The target is the MmcQ protein from Limosilactobacillus.

Target sequence: MDKAAILKLVAEKYNTQPEAVFKKYPDYKVLRHQRNRKWYGLLMDVTGDKLGLADQAEHAVLNVKLDPEQVAILQKAAGFLLAYHMNKQYWLSILIDQVSDQQIESLLDQSYRLTE

Starting binder sequence: SDSVYLFMTEAELRDEAEELQAENRELSREFYDSMSDLSKKARKHPSDDDAAYYILSSAFRLVDVYIQFQSDYEEDLREIRRRLRRLEEERRRQ

Backbone model:
Amino acid sequence: MDKAAILKLVAEKYNTQPEAVFKKYPDYKVLRHQRNRKWYGLLMDVTGDKLGLADQAEHAVLNVKLDPEQVAILQKAAGFLLAYHMNKQYWLSILIDQVSDQQIESLLDQSYRLTE
Amino acid sequence: SDSVYLFMTEAELRDEAEELQAENRELSREFYDSMSDLSKKARKHPSDDDAAYYILSSAFRLVDVYIQFQSDYEEDLREIRRRLRRLEEERRRQ
């Protein structure tokens, strides 16, 4: 799944209007609930060196909020990293081109439910 | 549930702290630049009510994002430092 597909999914499923934050980083998109304004996701492009990877390529990254036990398990699996920018106990970074669409959709839904 | 920092070595904890601090410096610079741009816009449009509303709502969104990033950064750094102190105390008792 790419970034455009994720933005379409959250708009259609959750009525989310993604919010740009920094002018210099128009690629950072905050995913928050309409009603309570809590964050359930953060979508970014991040260079591999900042993610602890051995490359300088830009990676599409989705942060989601999960139960800490699931964060601890998944952060060891391929395609998942310690959360970039956000608390490493409750958030998880997803390399969205390395994780199945079905799993991304499931994790987004879990994050949305956890934060409502 | 267990903190991810419980599984890290002392060297990994120190490396993570340094990475968090570098990351935080970059985010703080971007926040400052963004607020500076909004301040310039405010000075250019002092009596335009629609512009004032847009600038104010944009500033609140920036502050909200920055507070979220800073809160998470401080919580992670505090946890790393707490873990490092515990490891040092255990080493001293041997």
């Amino acid at each position: 799944m790419d970034k455009a597909a994720i933005l379409k999914l959250v708009a259609e499923k959750y009525n989310t209007q993604p919010e740009a934050v920094f002018k210099k980083y128009p690629d950072y998109k905050v995913l928050r609930h309409q009603r309570n304004r809590k964050w359930y996701g953060l979508l970014m492009d991040v260079t591999g060196d900042k993610l602890g990877l051995a490359d300088q390529a830009e990676h599409a990254v989705l942060n989601v909020k999960l139960d800490p036990e699931q964060v601890a398990i998944l952060q060891k699996a391929a395609g998942f990293l310690l959360a970039y920018h956000m608390n490493k106990q409750y958030w998880l970074s997803i390399l969205i081109d390395q994780v199945s669409d079905q799993q991304i959709e499931s994790l987004l839904d879990q994050s949305y439910r956890l934060t409502e | 549930s267990d903190s991810v920092y419980l599984f890290m070595t002392e060297a990994e904890l120190r490396d993570e702290a340094e990475e968090l601090q570098a990351e935080n410096r970059e985010l703080s610079r971007e926040f400052y630049d963004s607020m500076s741009d909004l301040s310039k816009k405010a000075r250019k449009h002092p009596s335009d009510d629609d512009a004032a509303y847009y600038i104010l709502s944009s500033a609140f969104r920036l502050v909200d994002v920055y507070i979220q990033f800073q809160s998470d950064y401080e919580e992670d750094l505090r946890e790393i430092r707490r873990r490092l102190r515990r490891l040092e105390e255990e080493r001293r008792r041997q």

Every structure and every statement about binding here comes from computational prediction, not from measurement.

## Variant 1

L20Y+D37K+F69V+D76Q is predicted to bind much more weakly than the starting design, our first template. In the template, binder F69 on helix 3 lies against the target's F22, W39, L42 and H85, while binder D76 bonds to target N87 and K88. Valine probably underfills that hydrophobic site, and glutamine gives up a salt bridge. The variant has no reliable placement, so neither explanation can be checked.

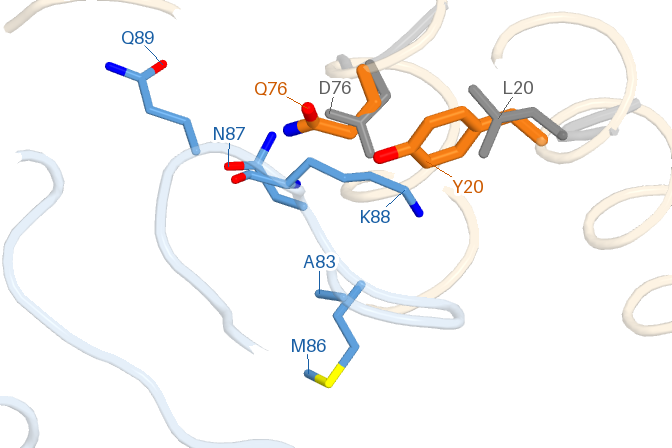
D76Q and L20Y overlaid on the template's pose near target M86, N87 and K88, with old side chains gray, new ones orange and target residues blue. These views use one predicted model apiece and draw its polar contacts as dashes; the text goes by what most predictions agree on, which may be fewer bonds.

## Variant 2

L20A+E30Q+F31M+D37A scores far below the template. All four sites are on helix 2, and only E30 has substantial contact, with the target's F22, K24 and Y25. Removing acids near target K23 and K24 may weaken electrostatic attraction, but the model cannot dock this variant with confidence.

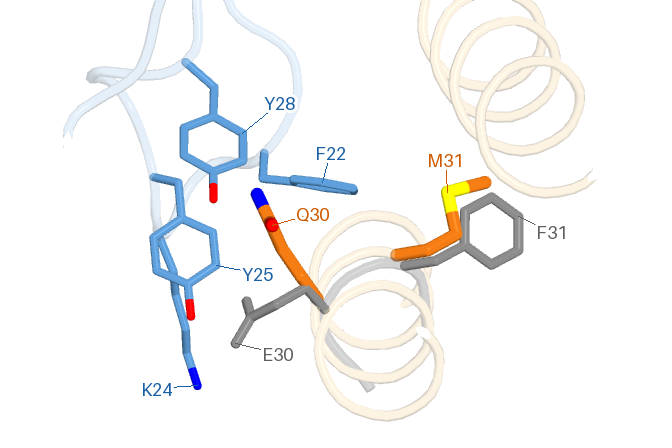
E30Q and F31M overlaid on the template's pose, with target F22, K24, Y25 and Y28.

## Variant 3

With M8F+E23V+Q68D+E75R, predicted binding is much weaker, and the pose is uncertain. In the template, binder E23 rests against target Y84 and hydrogen-bonds to H85, which valine's side chain cannot do. Binder Q68 lies against target W39 and M86, where a shorter aspartate might fall short.

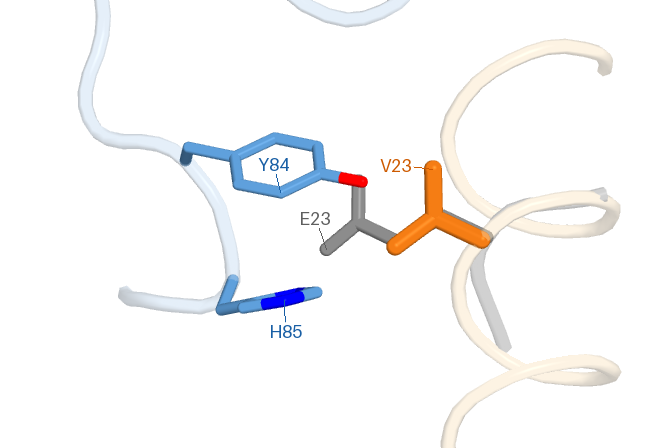
E23V overlaid on the template's pose beside target Y84 and H85.

## Variant 4

E23T+S34Y+Q68H+F69S also scores far below the template. Threonine shortens the binder side chain that reaches target H85, and serine removes binder F69's ring from its hydrophobic surroundings. Both are plausible costs, though with four substitutions and no dependable pose we cannot apportion them.

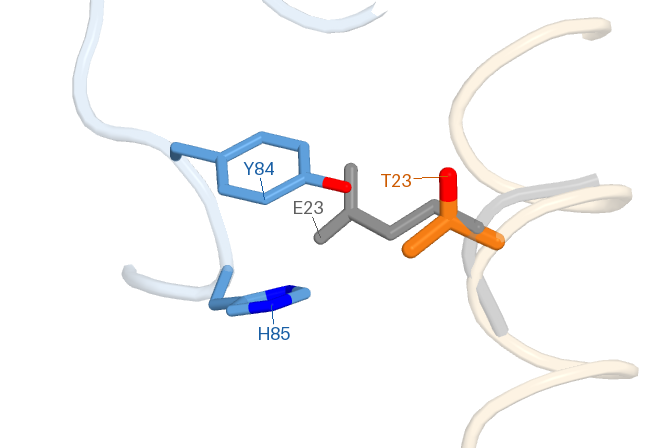
E23T overlaid on the template's pose beside target Y84 and H85.

## Variant 5

Y5R+E26D+D64G+D76Y is predicted to bind much more weakly. It alters three binder acids that form salt bridges in the template: E26 with target K50, D64 with R32, and D76 with K88. One is shortened and two lose their charge, which may be why no convincing complex emerges.

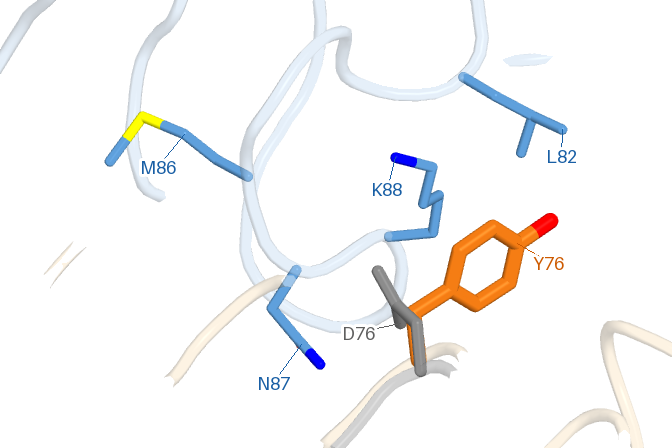
D76Y overlaid on the template's pose, with target L82, M86, N87 and K88.

## Variant 6

F31Y+S34T, a pair on helix 2, scores below the template. Binder residue 31 only grazes target F22 with either ring, while the new T34 hydrogen-bonds to the backbone of target K23. Elsewhere, binder Q68 loses target M86 and binder F69 picks it up. These contacts do not explain the decline, and an added hydrogen bond evidently guarantees nothing.

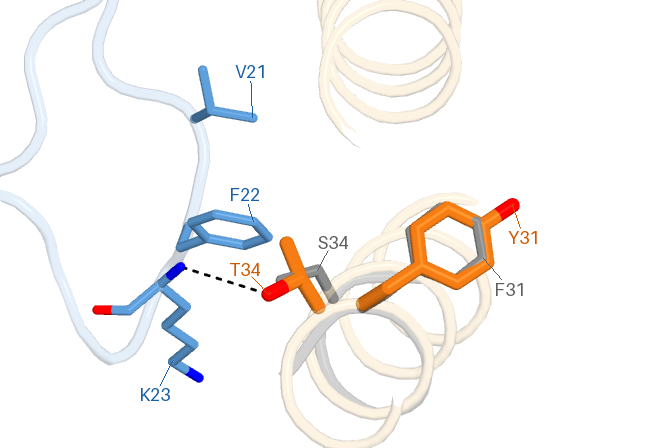
S34T and F31Y with target V21, F22 and K23.

## Variant 7

D72N+E79M is predicted to bind more weakly. On helix 3, N72 still lies against target M86 and N87 but lacks the aspartate's hydrogen bond to the N87 backbone. Binder M79 merely brushes target Q89, and binder D76 loses its salt bridge to K88. A looser hold on this target loop may be the cost.

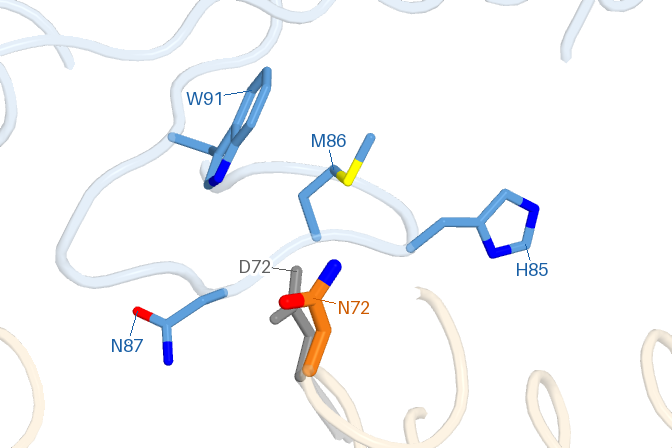
D72N with target H85, M86, N87 and W91.

## Variant 8

E19K+D72N scores above the template and replaces it. This time binder N72 keeps the hydrogen bond to the backbone of target N87, so asparagine can serve here. Binder residue 19 has no lasting target contact before or after.

Around them, binder L27, F31 and F69 gain contact with target Y25, F22 and V21, respectively, while some contacts go, including binder E26's salt bridge to K50. Since D72N also appears in variant 7, its partner substitution seems to matter, perhaps indirectly.

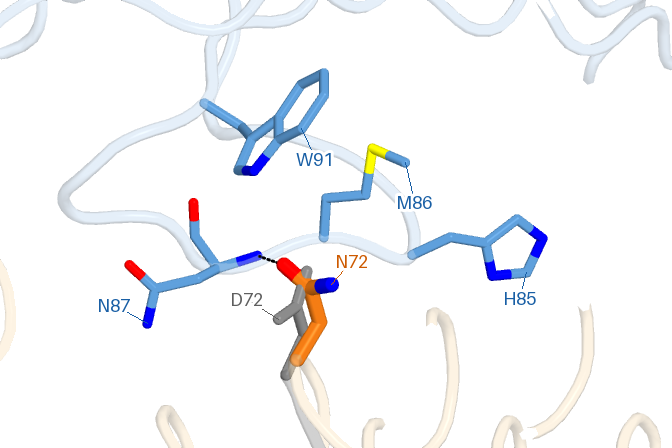
D72N with target H85, M86, N87 and W91.

## Variant 9

D2L+S3T+Q68E+D76N is predicted to bind more tightly and becomes the template. Binder N76 gives up the salt bridge to target K88 but hydrogen-bonds to the backbones of both M86 and K88. An amide can donate as well as accept hydrogen bonds, which may suit this exposed loop backbone.

Binder E16 now pairs with K88, and binder E75 bonds to N87. The new L2 reaches target E69, T3 makes no lasting contact, and E68 stays against target W39. The gain belongs to the four substitutions together.

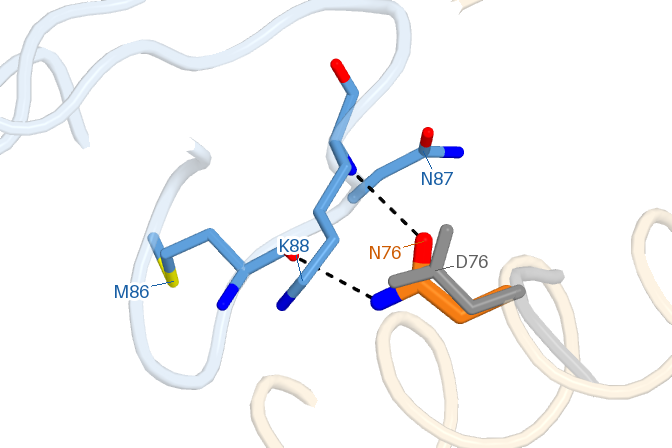
D76N with target M86, N87 and K88.

## Variant 10

L2R+F31K+D37N+E68L scores far below the new template, with no trustworthy pose. In the template, binder D37 forms a salt bridge with target K23, F31 touches F22, and E68 touches W39. Every substitution makes the binder more positive, plausibly a poor match for the target's nearby lysines and arginine.

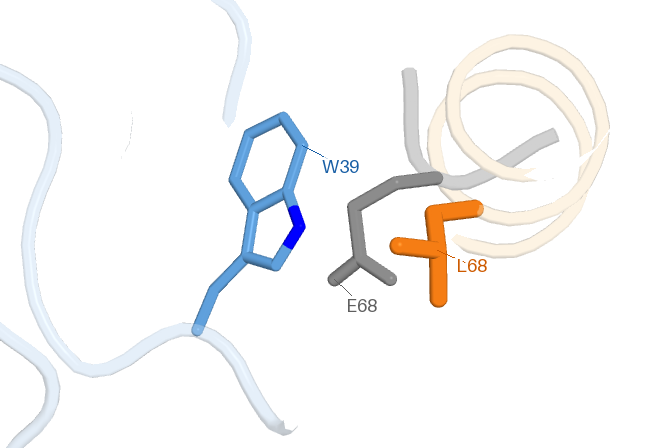
E68L overlaid on the template's pose beside target W39.

## Variant 11

For E23D+F31Y+S34T+I67G, the prediction is tighter binding, and all four substitutions are carried forward. The shorter binder D23 keeps its contact with target Y84 and gains a salt bridge to K50. Binder T34 again bonds to the backbone of target K23, and binder E30 adds backbone bonds to K23 and K24.

Binder Y31 only skims target F22, residue 67 stays clear of the target, and binder R61 loses its backbone bonds to A20 and V21. F31Y+S34T scored below the template in variant 6, so the pair's value appears to depend on the surrounding sequence.

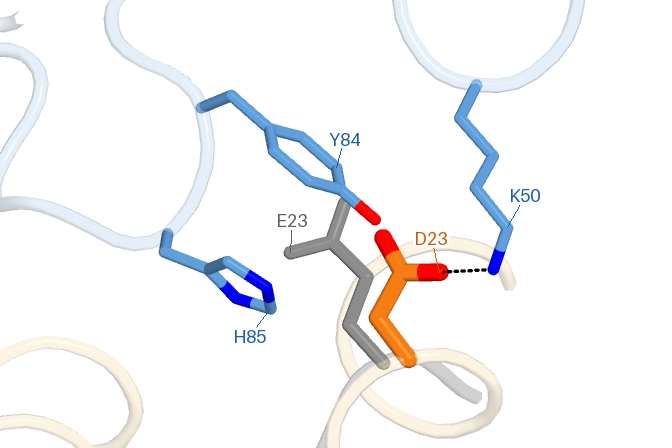
E23D with target K50, Y84 and H85.

## Variant 12

L2I+V4W+E30I+Y73H is predicted to bind more weakly than this template. There are new contacts: binder W4 spreads across target L82, K88 and Q89, and binder H73 hydrogen-bonds to H85. But binder I30, though it touches target F22 and P26, cannot make the glutamate's bonds to the K23 and K24 backbone. Binder E26 and L27 also lose interactions with target Y25. The losses along helix 2 seem to outweigh the gains.

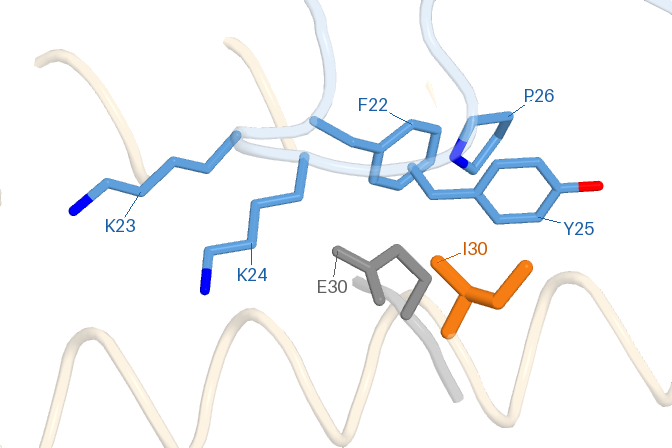
E30I with target F22, K23, K24, Y25 and P26.

## Variant 13

L2N+T34M+D64Q+N76D scores far below the template. Binder M34 trades the hydrogen bond to target K23 for contact with F22, and Q64 loses the salt bridge to R32. Binder D76 recovers its bridge to target K88 and a bond to N87, but drops the backbone bonds to M86 and K88. Neither that exchange nor binder N2's contact with Q89 makes up for what appears to be lost polar anchoring.

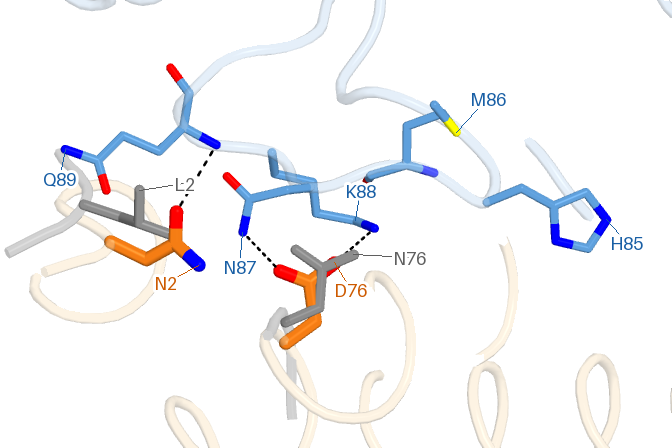
N76D and L2N with target H85, M86, N87, K88 and Q89.

## Variant 14

E26K+E30R+E68N+E75R is predicted to bind much more weakly and cannot be placed reliably. It removes four glutamates. In the template, binder E26 pairs with target K50 and E30 sits against K24, so positive side chains there would probably be repelled. Binder E68 and E75, which contact target W39 and N87, change too.

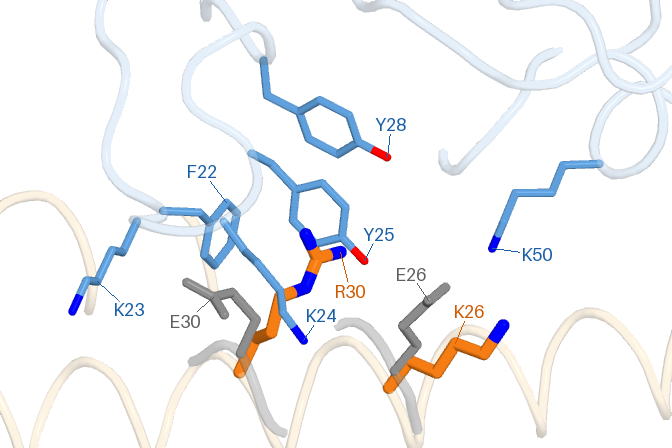
E30R and E26K overlaid on the template's pose, with target F22, K23, K24, Y25, Y28 and K50.

## Variant 15

V4I+M8L+E16A+L27P falls far below the template in score, again without a credible pose. The first two are conservative changes near target L82, while alanine removes binder E16's bridge to K88. Binder L27 lies against target F22 and Y25 from within helix 2, where proline is likely to disrupt the helix itself.

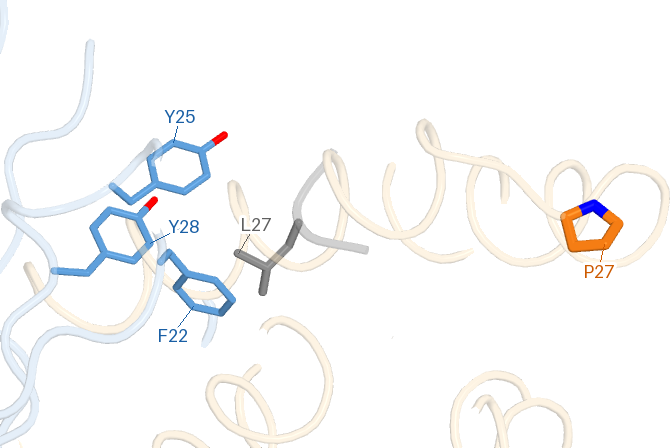
L27P overlaid on the template's pose, with target F22, Y25 and Y28.

## Variant 16

E26D+D37S+R61L+Y66R is predicted to bind much more weakly. Binder D26 retains only a glancing contact with target Y25, losing the hydrogen bond to it and the salt bridge to K50. Binder S37 loses the bridge to target K23, and R66 leaves F22, against which the tyrosine rested. Binder L61 gains contact with target E19, apparently little compensation. Position 26 suggests that an acid needs reach as well as charge.

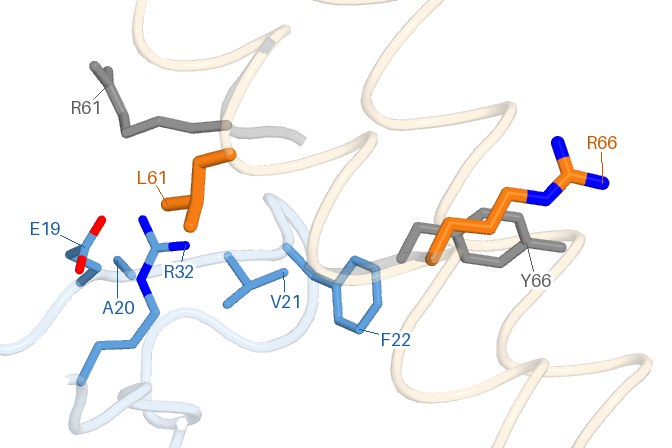
R61L and Y66R with target E19, A20, V21, F22 and R32.

## What the predictions favor

The best design is variant 11, which combines E19K+D72N, D2L+S3T+Q68E+D76N and E23D+F31Y+S34T+I67G. It scores far above the starting design, and its modelled interface is confident.

Final binder sequence: SLTVYLFMTEAELRDEAEKLQADNRELSREYYDTMSDLSKKARKHPSDDDAAYYILSSAFRLVDVYGEFQSNYEENLREIRRRLRRLEEERRRQ

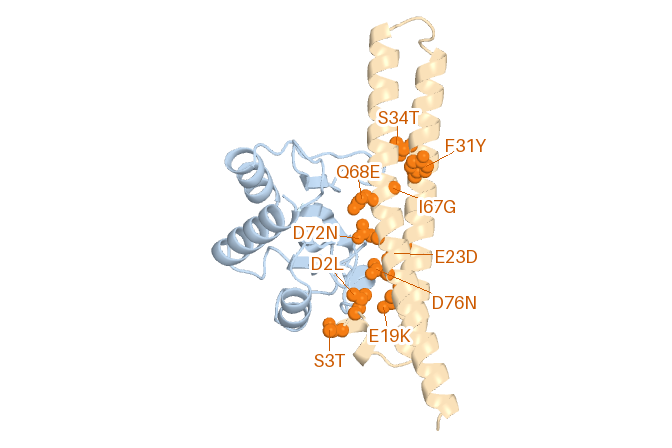
The final complex, with the target pale blue, the binder pale orange and side chains that differ from the start as orange spheres.

Because substitutions came in groups, these preferences are inferences. The predictions favor a hydrophobic center, with an aromatic ring at binder position 69 against the target's F22, Y28, W39, L42 and H85. Binder L27, L62, V65 and Y66 extend that cover over target V21, F22, Y25 and W39.

Around this center, they favor acids facing the target's positive residues: binder E16 opposite K88, D23 and E26 opposite K50, D37 opposite K23, and D64 opposite R32. They also favor polar side chains that bond to the target's loop backbones, with binder E30 and T34 at the K23–K24 loop, and N72 and N76 along M86 to K88.

The changes to avoid are those that recur in lower-scoring variants or threaten the fold: shrinking binder F69, shortening E26, replacing E30, neutralizing or reversing the paired acids, and putting proline in helix 2. For this target, extra contact elsewhere is not predicted to repay the loss of well-placed charges and backbone hydrogen bonds.